# Reading a nanobody's interface with a histidine kinase

The target is a histidine kinase from Saccharophagus degradans, possibly just one domain of it.

Target sequence: MAIKGVIICKNEDSHLAAADIGWGEGIVVELSDSSDVKIGDTLSGLSRGYMVTPCYNETSQSVLTVTVLSGGLPMDAACEIVSNEFERIAS

The binder is a 121-residue nanobody with this starting sequence: QVQLQESGGGLVQAGGSLRLSCAASRSGLIHFFTNWYRQPPGMQRELVATILYRGRTYYADSVKGRFTISRDRARNTVYLQMNSLKPEDTGVYYCNALIRRRGRRRPRLYWGQGTQVTVSS

Computed backbone of the complex, before any changes:
């Protein structure tokens, strides 16, 4: 079933974002380098599950493809995954 | 290449315990998260437990208080300790993890192949 989600957090280095899909639930997605998705944008055509799915950014009125990387998680967990600063690449 | 391998499944009587392992095949990995799923006979996979990079954990209501997810970073292994097992816990258990290799920008999602858990009454 297609669902809507609001982008709550994103990470430019990892290309991850978390979408609030309602009821305290979030999903983690990967955005393509070419997408212009901003925090606060509403995407439709999302799903729970591990898949590449075409979506519509209702805020910018544009199409995009996202990769869903998680099932439903608590929204704060989804944002923690996206927003964590990970260790630097070892030198 | 990165591979995940589950182990530790088996046949156990109700009330018993098992510990599952999800071992990554190499070092130099950053685990954004690791999940355990299970697939009961004739049903779709369901999320059982999650551990995040910084150690925060989440559990399905059906396993809270009985199951514990943990990580041994030195062994590149995530565990699922399953206590007070019930026949309803029977299924194939899978791990997956969102992992970035050091030196890469993008994380990738990896799945294990599954390990069978059978709980008899």
């Amino acid at each position: 079933m297609a669902i809507k989600g609001v982008i709550i957090c994103k990470n430019e280095d990892s290309h991850l974002a978390a979408a609030d899909i309602g009821w305290g639930e979030g999903i983690v997605v990967e955005l393509s380098d070419s997408s212009d998705v901003k925090i606060g944008d509403t995407l439709s055509g999302l799903s729970r599950g591990y898949m590449v799915t075409p979506c519509y950014n209702e805020t910018s009125q544009s199409v995009l493809t996202v990769t869903v990387l998680s099932g439903g998680l608590p929204m704060d967990a989804a944002c923690e995954i996206v927003s964590n600063e990970f260790e630097r690449i070892a030198s | 290449q990165v591979q995940l391998q589950e182990s530790g499944g088996g046949l156990v009587q109700a009330g018993g315990s098992l510990r599952l392992s999800c071992a990554a095949s190499r070092s130099g990995l950053i685990h954004f998260f690791t999940n355990w799923y299970r697939q009961p006979p004739g049903m779709q996979r369901e999320l059982v437990a999650t551990i995040l990079y910084r150690g925060r954990t989440y559990y399905a209501d059906s396993v809270k208080g009985r199951f514990t997810i943990s990580r041994d970073r030195a062994r590149n292994t995530v565990y699922l300790q399953m206590n007070s097992l019930k026949p309803e816990d029977t299924g194939v258990y899978y791990c997956n993890a969102l992992i970035r290799r050091r030196g890469r920008r993008r994380p990738r999602l990896y799945w294990g192949q599954g390990t069978q858990v059978t709980v008899s009454s």

Residues are numbered sequentially along each chain, without an antibody numbering scheme. All structures and outcomes here are predictions, with no affinity measurement behind them.

The site combines a helical face of the target (Asp76, Ala77, Glu80, Ile81) with loops bearing Tyr50, Leu69 and Phe86. At the start, the binder's CDR1 lies against the target's Ile81 and Phe86, CDR2 covers the helix, and CDR3 reaches the target's Tyr50 and several acidic residues. Each trial makes swaps in the reference, the best design so far, and is compared with it.

## Trial 1: Y53F, N96F, R106N

What happens when CDR2 loses a hydroxyl and CDR3 gains a ring but loses a charge? The variant scores below the reference. In the reference, Tyr53 rests on the target's Phe86, Asn96 hydrogen-bonds to its Tyr50, and Arg106 forms salt bridges with its Glu30 and Asp33. The variant cannot be placed reliably, so which loss matters is unclear.

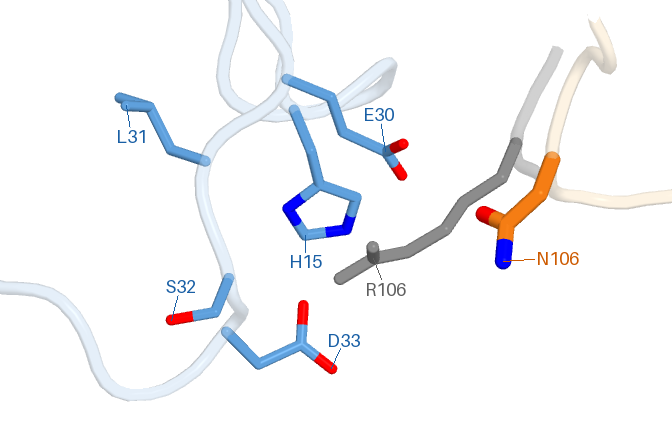
R106N near the target's His15, Glu30 and Asp33, with the variant laid onto the earlier pose, the old side chain gray, the new one orange and target residues blue. The close-ups each come from a single predicted structure, whose polar contacts are dashed; the text goes by what most predictions agree on, which may be fewer bonds.

## Trial 2: R54T, N96G

How do smaller residues fare in CDR2 and CDR3? They are predicted to impair binding. Arg54's hydrogen bond to the target's Asn84 gives way to Thr54 grazing its Glu80, and Gly96 has no side chain to bond with the target's Tyr50. Either missing bond could explain the drop.

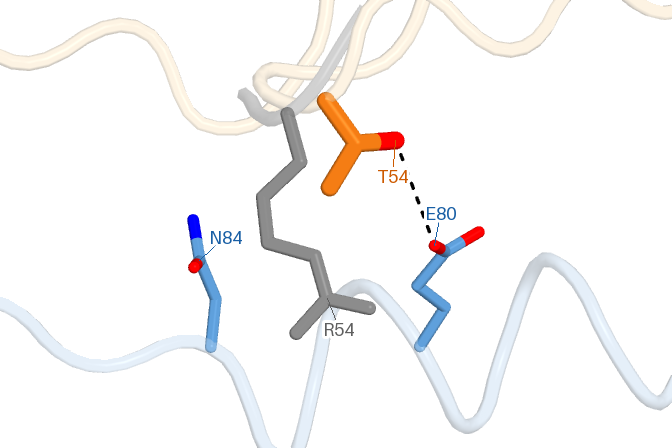
R54T beside the target's Glu80 and Asn84.

## Trial 3: R105Y, R106H

Can rings replace neighboring CDR3 arginines? The variant is expected to be a weaker binder. Position 105 only skims the target before and after. His106, shorter than arginine and mostly uncharged, loses the salt bridges to the target's Glu30 and Asp33 and finds no lasting partner, which is the likelier cost.

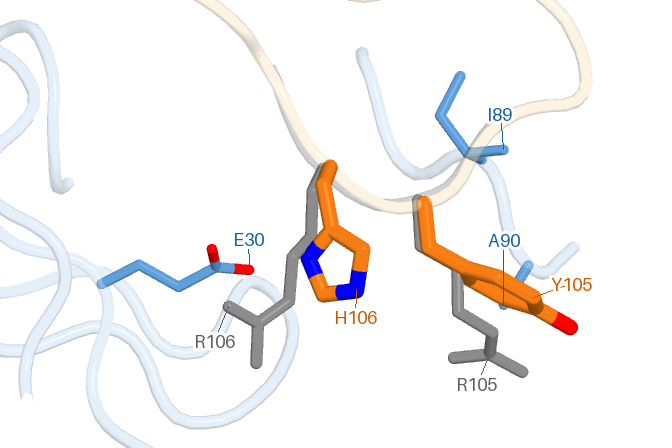
R106H and R105Y with the target's Glu30, Ile89 and Ala90, the old binder overlaid on the new pose.

## Trial 4: N96D, G103H, L109T

What does a more polar CDR3 do? It scores level with the reference, which stays. Asp96 preserves the hydrogen bond to the target's Tyr50. Thr109 packs on that ring as leucine did and also bonds to the backbone of the target's Leu69, while His103 stays clear. Preserved contacts probably explain the tie.

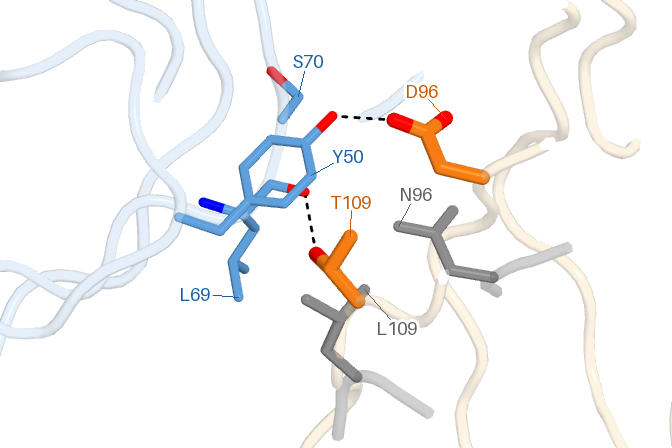
L109T and N96D by the target's Tyr50, Leu69 and Ser70.

## Trial 5: R100H, G103Y, R106S

And if CDR3 trades two arginines and a glycine for histidine, serine and tyrosine? The variant scores far below the reference and has no dependable pose. Arg100 had bonded to the backbone of the target's Glu87, and Arg106 had paired with its Glu30 and Asp33. Removing positive charge near these acids may hurt, as may stiffening the loop at 103.

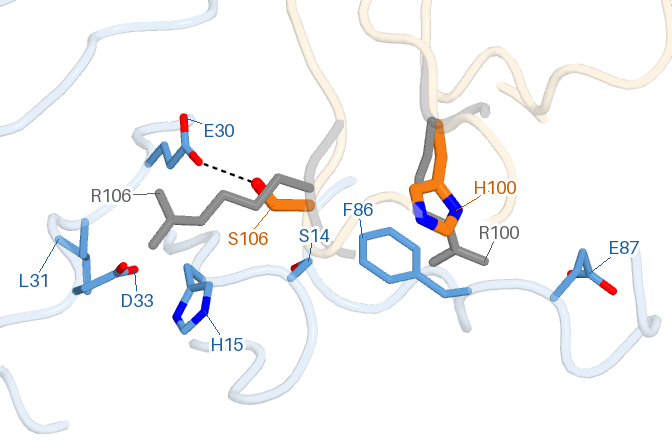
R106S and R100H with the target's Glu30, Asp33, Phe86 and Glu87.

## Trial 6: Y53V, Y58L, P107S

How does the binder respond to aliphatic side chains in CDR2 and serine in CDR3? These swaps are predicted to impair binding. Val53 still reaches the target's Phe86, but Leu58 keeps only the target's Pro74, letting go of Ala77. The target's Leu16 loses its packing with both position 107 and the binder's Phe32. Thinner nonpolar coverage is a plausible cause.

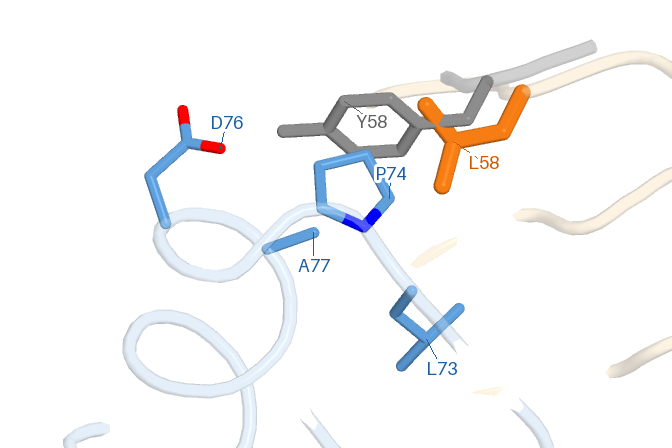
Y58L beside the target's Pro74 and Ala77.

## Trial 7: F33M, L109V

What comes of exchanging hydrophobic shapes in CDR1 and CDR3? The variant is expected to be a much stronger binder and becomes the reference. Phe33 packed only on the target's Ile81, whereas Met33 also reaches its Ser70 and Leu73. Val109 keeps the target's Tyr50 and adds its Leu69. Flexible methionine and compact valine seem to fit this greasy surface more closely, though their shares cannot be separated.

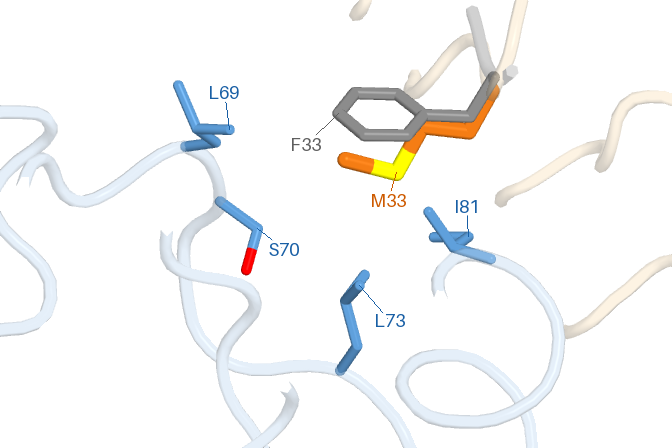
F33M among the target's Leu69, Ser70, Leu73 and Ile81.

## Trial 8: Y53N, N96L, P107G

What follows from an amide in CDR2, with leucine and glycine in CDR3? Binding is predicted to be greatly impaired. Asn53 leaves the target's Phe86, Leu96 packs on its Tyr50 without the former hydrogen bond, and Gly107 abandons its Leu16. The binder shifts, gaining bonds to the backbone of the target's Leu69, but Phe32 and Met33 lose the target's Ile81 and Leu73 respectively. The new bonds apparently do not compensate.

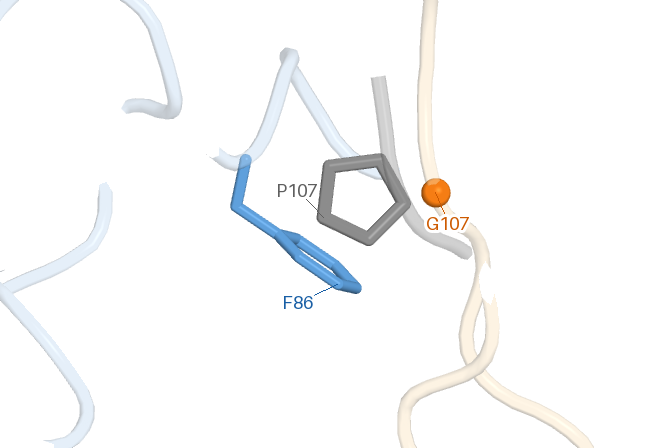
P107G and the target's Phe86, with the old binder superimposed on the new pose.

## Trial 9: N35L, Y53S, R106S

How does leucine in CDR1 combine with serines in the other loops? The result scores far below the reference. Position 35 remains marginal. Ser53 trades packing on the target's Phe86 for a hydrogen bond to its Asn84, and Ser106 bonds to its Glu30 but cannot form salt bridges. The binder's Asn96 also loses its bond to the target's Tyr50. Small hydroxyl groups seem poor replacements for a ring and a charge.

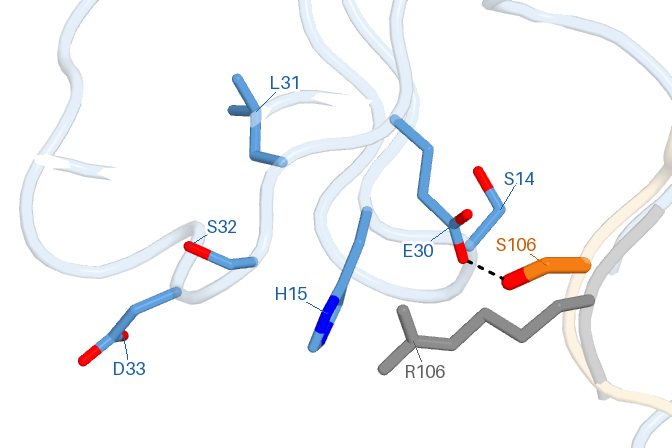
R106S near the target's His15, Glu30 and Asp33.

## Trial 10: Y53R, R100A, V109L

What if an arginine arrives in CDR2, another leaves CDR3, and leucine returns at 109? A weaker binder is expected. Arg53 bonds to the backbone of the target's Glu85 instead of covering Phe86. Leu109 loses the target's Leu69, and Met33 its Leu73. Position 100 was already peripheral, so lost packing is one likely cause, alongside Arg106's broken salt bridge to the target's Asp33.

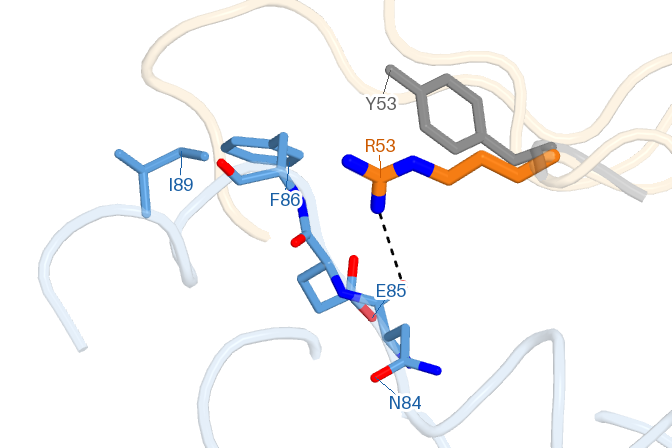
Y53R with the target's Asn84, Glu85 and Phe86.

## Trial 11: Y53K, R106K

Can lysine serve in both CDR2 and CDR3? The pair is predicted to impair binding severely. Lys106 retains the salt bridges, though not the contacts with the target's His15. Lys53 leaves the target's Phe86, and the pose moves, weakening CDR1's hold on the target's Ile81 and Leu73. Keeping the charge at 106 is not enough, and the missing tyrosine is a reasonable suspect.

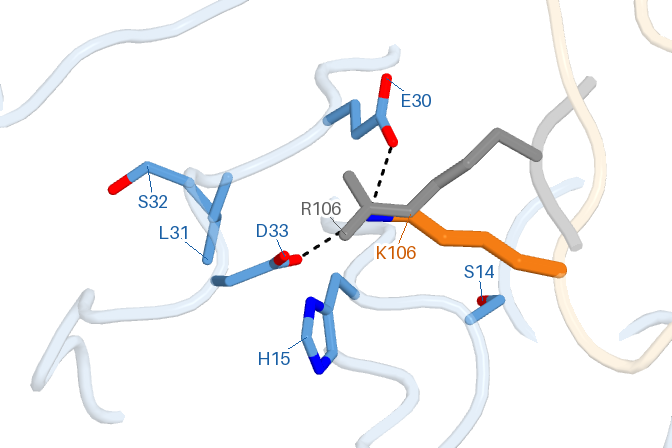
R106K beside the target's His15, Glu30 and Asp33.

## Trial 12: R100S, R102P

What do serine and proline do in place of CDR3 arginines? The variant scores about even with the reference and is not kept. Both arginines only brushed the target around Ile89, and their replacements make no lasting contact. Arg105 meanwhile gains a salt bridge to the target's Asp13. In this pose there seems to be little to lose at either position.

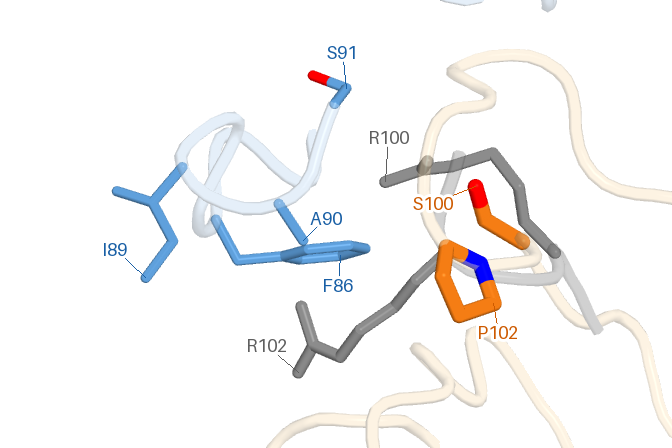
R100S and R102P near the target's Phe86, Ile89 and Ser91.

## Trial 13: Y58F, R100K

Do conservative swaps in CDR2 and CDR3 matter? This pair scores above the reference and replaces it. Phe58 sits on the target's Pro74 and Ala77 just as tyrosine did, Lys100 stays at the fringe, and Arg102 picks up the target's Ala90. A ring without a hydroxyl may suit those nonpolar partners, but the contacts do not really explain the gain.

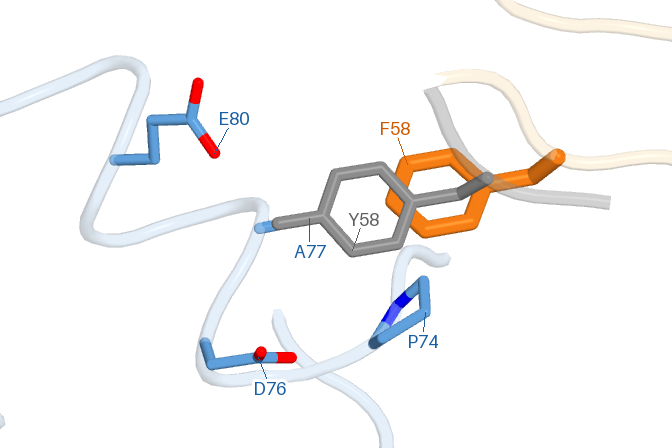
Y58F by the target's Pro74, Asp76, Ala77 and Glu80.

## Trial 14: K100R, R101I

What if CDR3 regains arginine at 100 and takes isoleucine next door? Predicted binding is essentially unchanged, and the reference stays. Arg100 forms a salt bridge with the target's Glu87, where lysine had only glancing contacts nearby. Position 101 holds nothing either way. The added bridge may be too exposed to water to pay off.

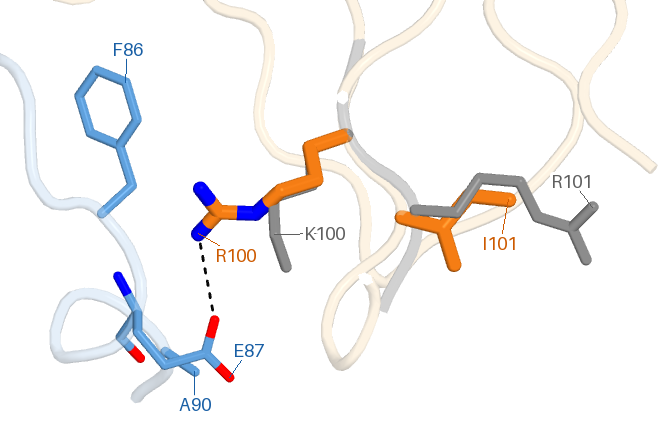
K100R and R101I with the target's Phe86, Glu87 and Ala90.

## Trial 15: K100R, R105A, R106Y

How does arginine at 100 fare with alanine and tyrosine further along CDR3? The combination is predicted to improve binding and becomes the reference. The pose shifts. Tyr106 gives up arginine's salt bridges, instead packing on the target's Asp13 and Ser14 and bonding to Asp13's backbone. Arg100 bonds to the target's Asn84 and the backbone of its Phe86, despite lying near its like-charged Arg88. Ala105's backbone also bonds to that Asn84. This new network probably outweighs the losses, though no single swap can be credited.

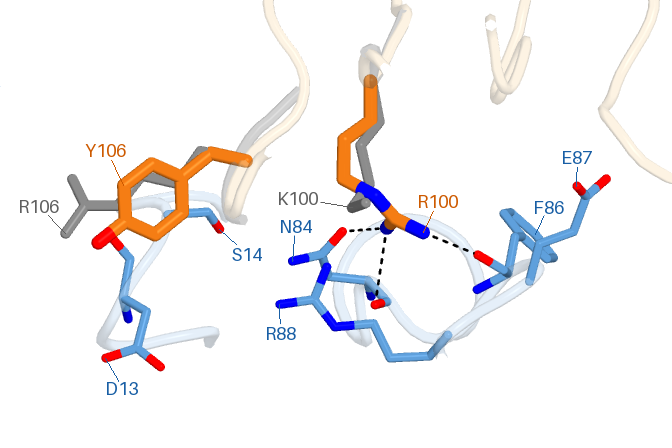
R106Y and K100R with the target's Asp13, Ser14, Asn84, Phe86 and Arg88, the old binder laid onto the new pose.

## Trial 16: N35K, Y53L

What about lysine in CDR1 and leucine in CDR2? The variant is expected to be a far weaker binder, and its placement is uncertain. In the reference, Tyr53 packs on the target's Phe86 and Glu87 and hydrogen-bonds to the latter, a bond leucine cannot make. Asn35 just grazes the target's Leu69, where a lysine's charge might also be unwelcome.

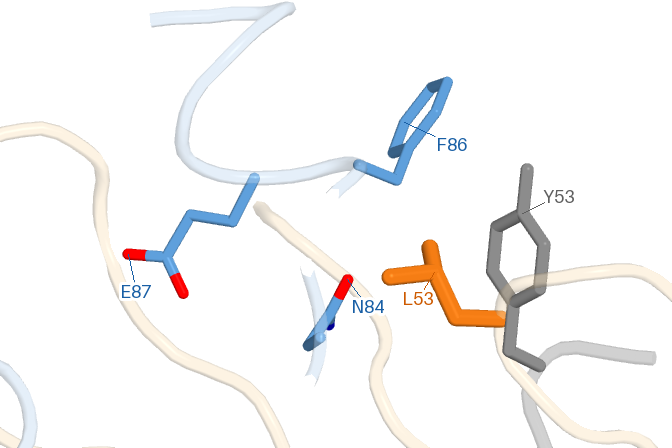
Y53L near the target's Asn84, Phe86 and Glu87.

## Trial 17: M33F, R101I, A105T

What happens when phenylalanine returns to CDR1 and branched residues enter CDR3? The design scores far below the reference. Phe33 meets the same target residues as methionine, and position 101 remains out of contact. Thr105 loses the bond to the target's Asn84, Arg100 loses that residue's backbone, and Tyr53 stops packing on the target's Glu87. Threonine may disturb the loop, although a poorer fit at 33 is also possible.

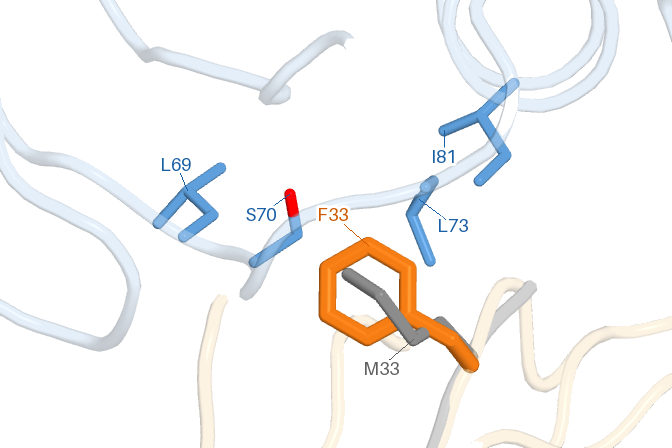
M33F among the target's Leu69, Ser70, Leu73 and Ile81.

## Trial 18: F32L, R56M

How do leucine in CDR1 and methionine in CDR2 compare? The variant scores on a par with the reference, which stands. Like phenylalanine, Leu32 covers the target's Ile81, Asn84 and Phe86. Met56 keeps the target's Pro74 but loses the salt bridge to its Asp76. That bridge may be dispensable, or offset by new contacts such as Asn35's bond to the backbone of the target's Leu69.

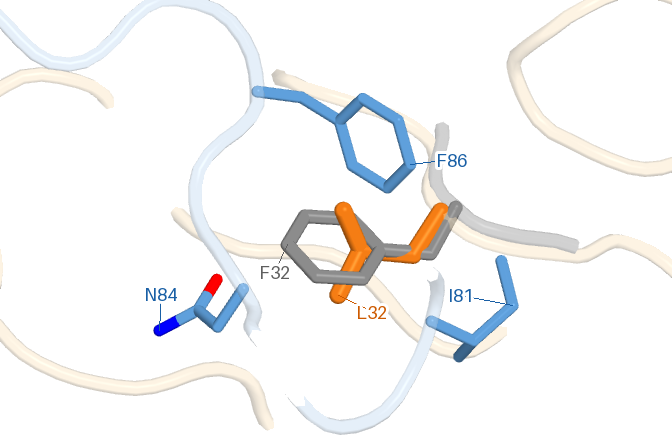
F32L against the target's Ile81, Asn84 and Phe86.

## What this target wants

The overall best design comes from trial 15. It carries F33M, Y58F, R105A, R106Y and L109V, scores far above the start, and has a confidently predicted interface.

Its sequence is: QVQLQESGGGLVQAGGSLRLSCAASRSGLIHFMTNWYRQPPGMQRELVATILYRGRTFYADSVKGRFTISRDRARNTVYLQMNSLKPEDTGVYYCNALIRRRGRAYPRVYWGQGTQVTVSS

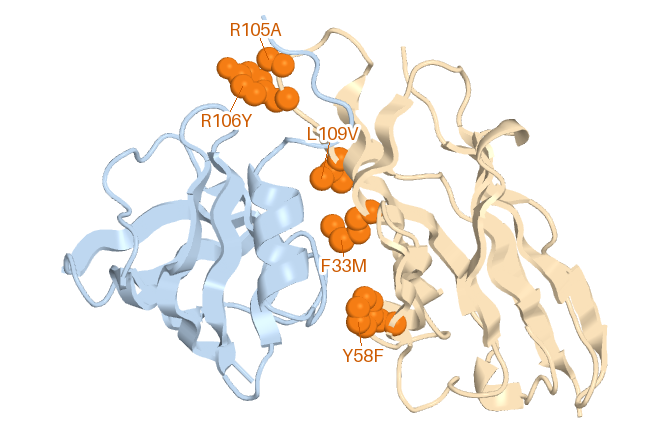
The final complex, with the target pale blue, the binder pale orange and side chains that differ from the start as orange spheres.

The predictions favor close nonpolar packing across the target's Tyr50, Leu69, Leu73, Pro74, Ile81 and Phe86. On the binder, that means methionine at 33, valine at 109, phenylalanine at 58 and phenylalanine or leucine at 32, with framework Tyr37 and Trp111 against the target's Tyr50. They also favor Tyr53 on the target's Phe86 and Glu87: every variant replacing it scores lower, although each carries other swaps too.

Around this core, the final model favors polar partners, with the binder's Arg54 at the target's Glu80, Arg100 and Ala105 at its Asn84, and Tyr106 at its Asp13. The charges at binder positions 56, 101 and 102 appear more negotiable.

The predictions argue against small polar residues at 106, and against swaps that pull CDR1 off the hydrophobic patch. They also caution against threonine at 105 in the final pose. Since swaps always come in groups, these preferences are best read as combinations.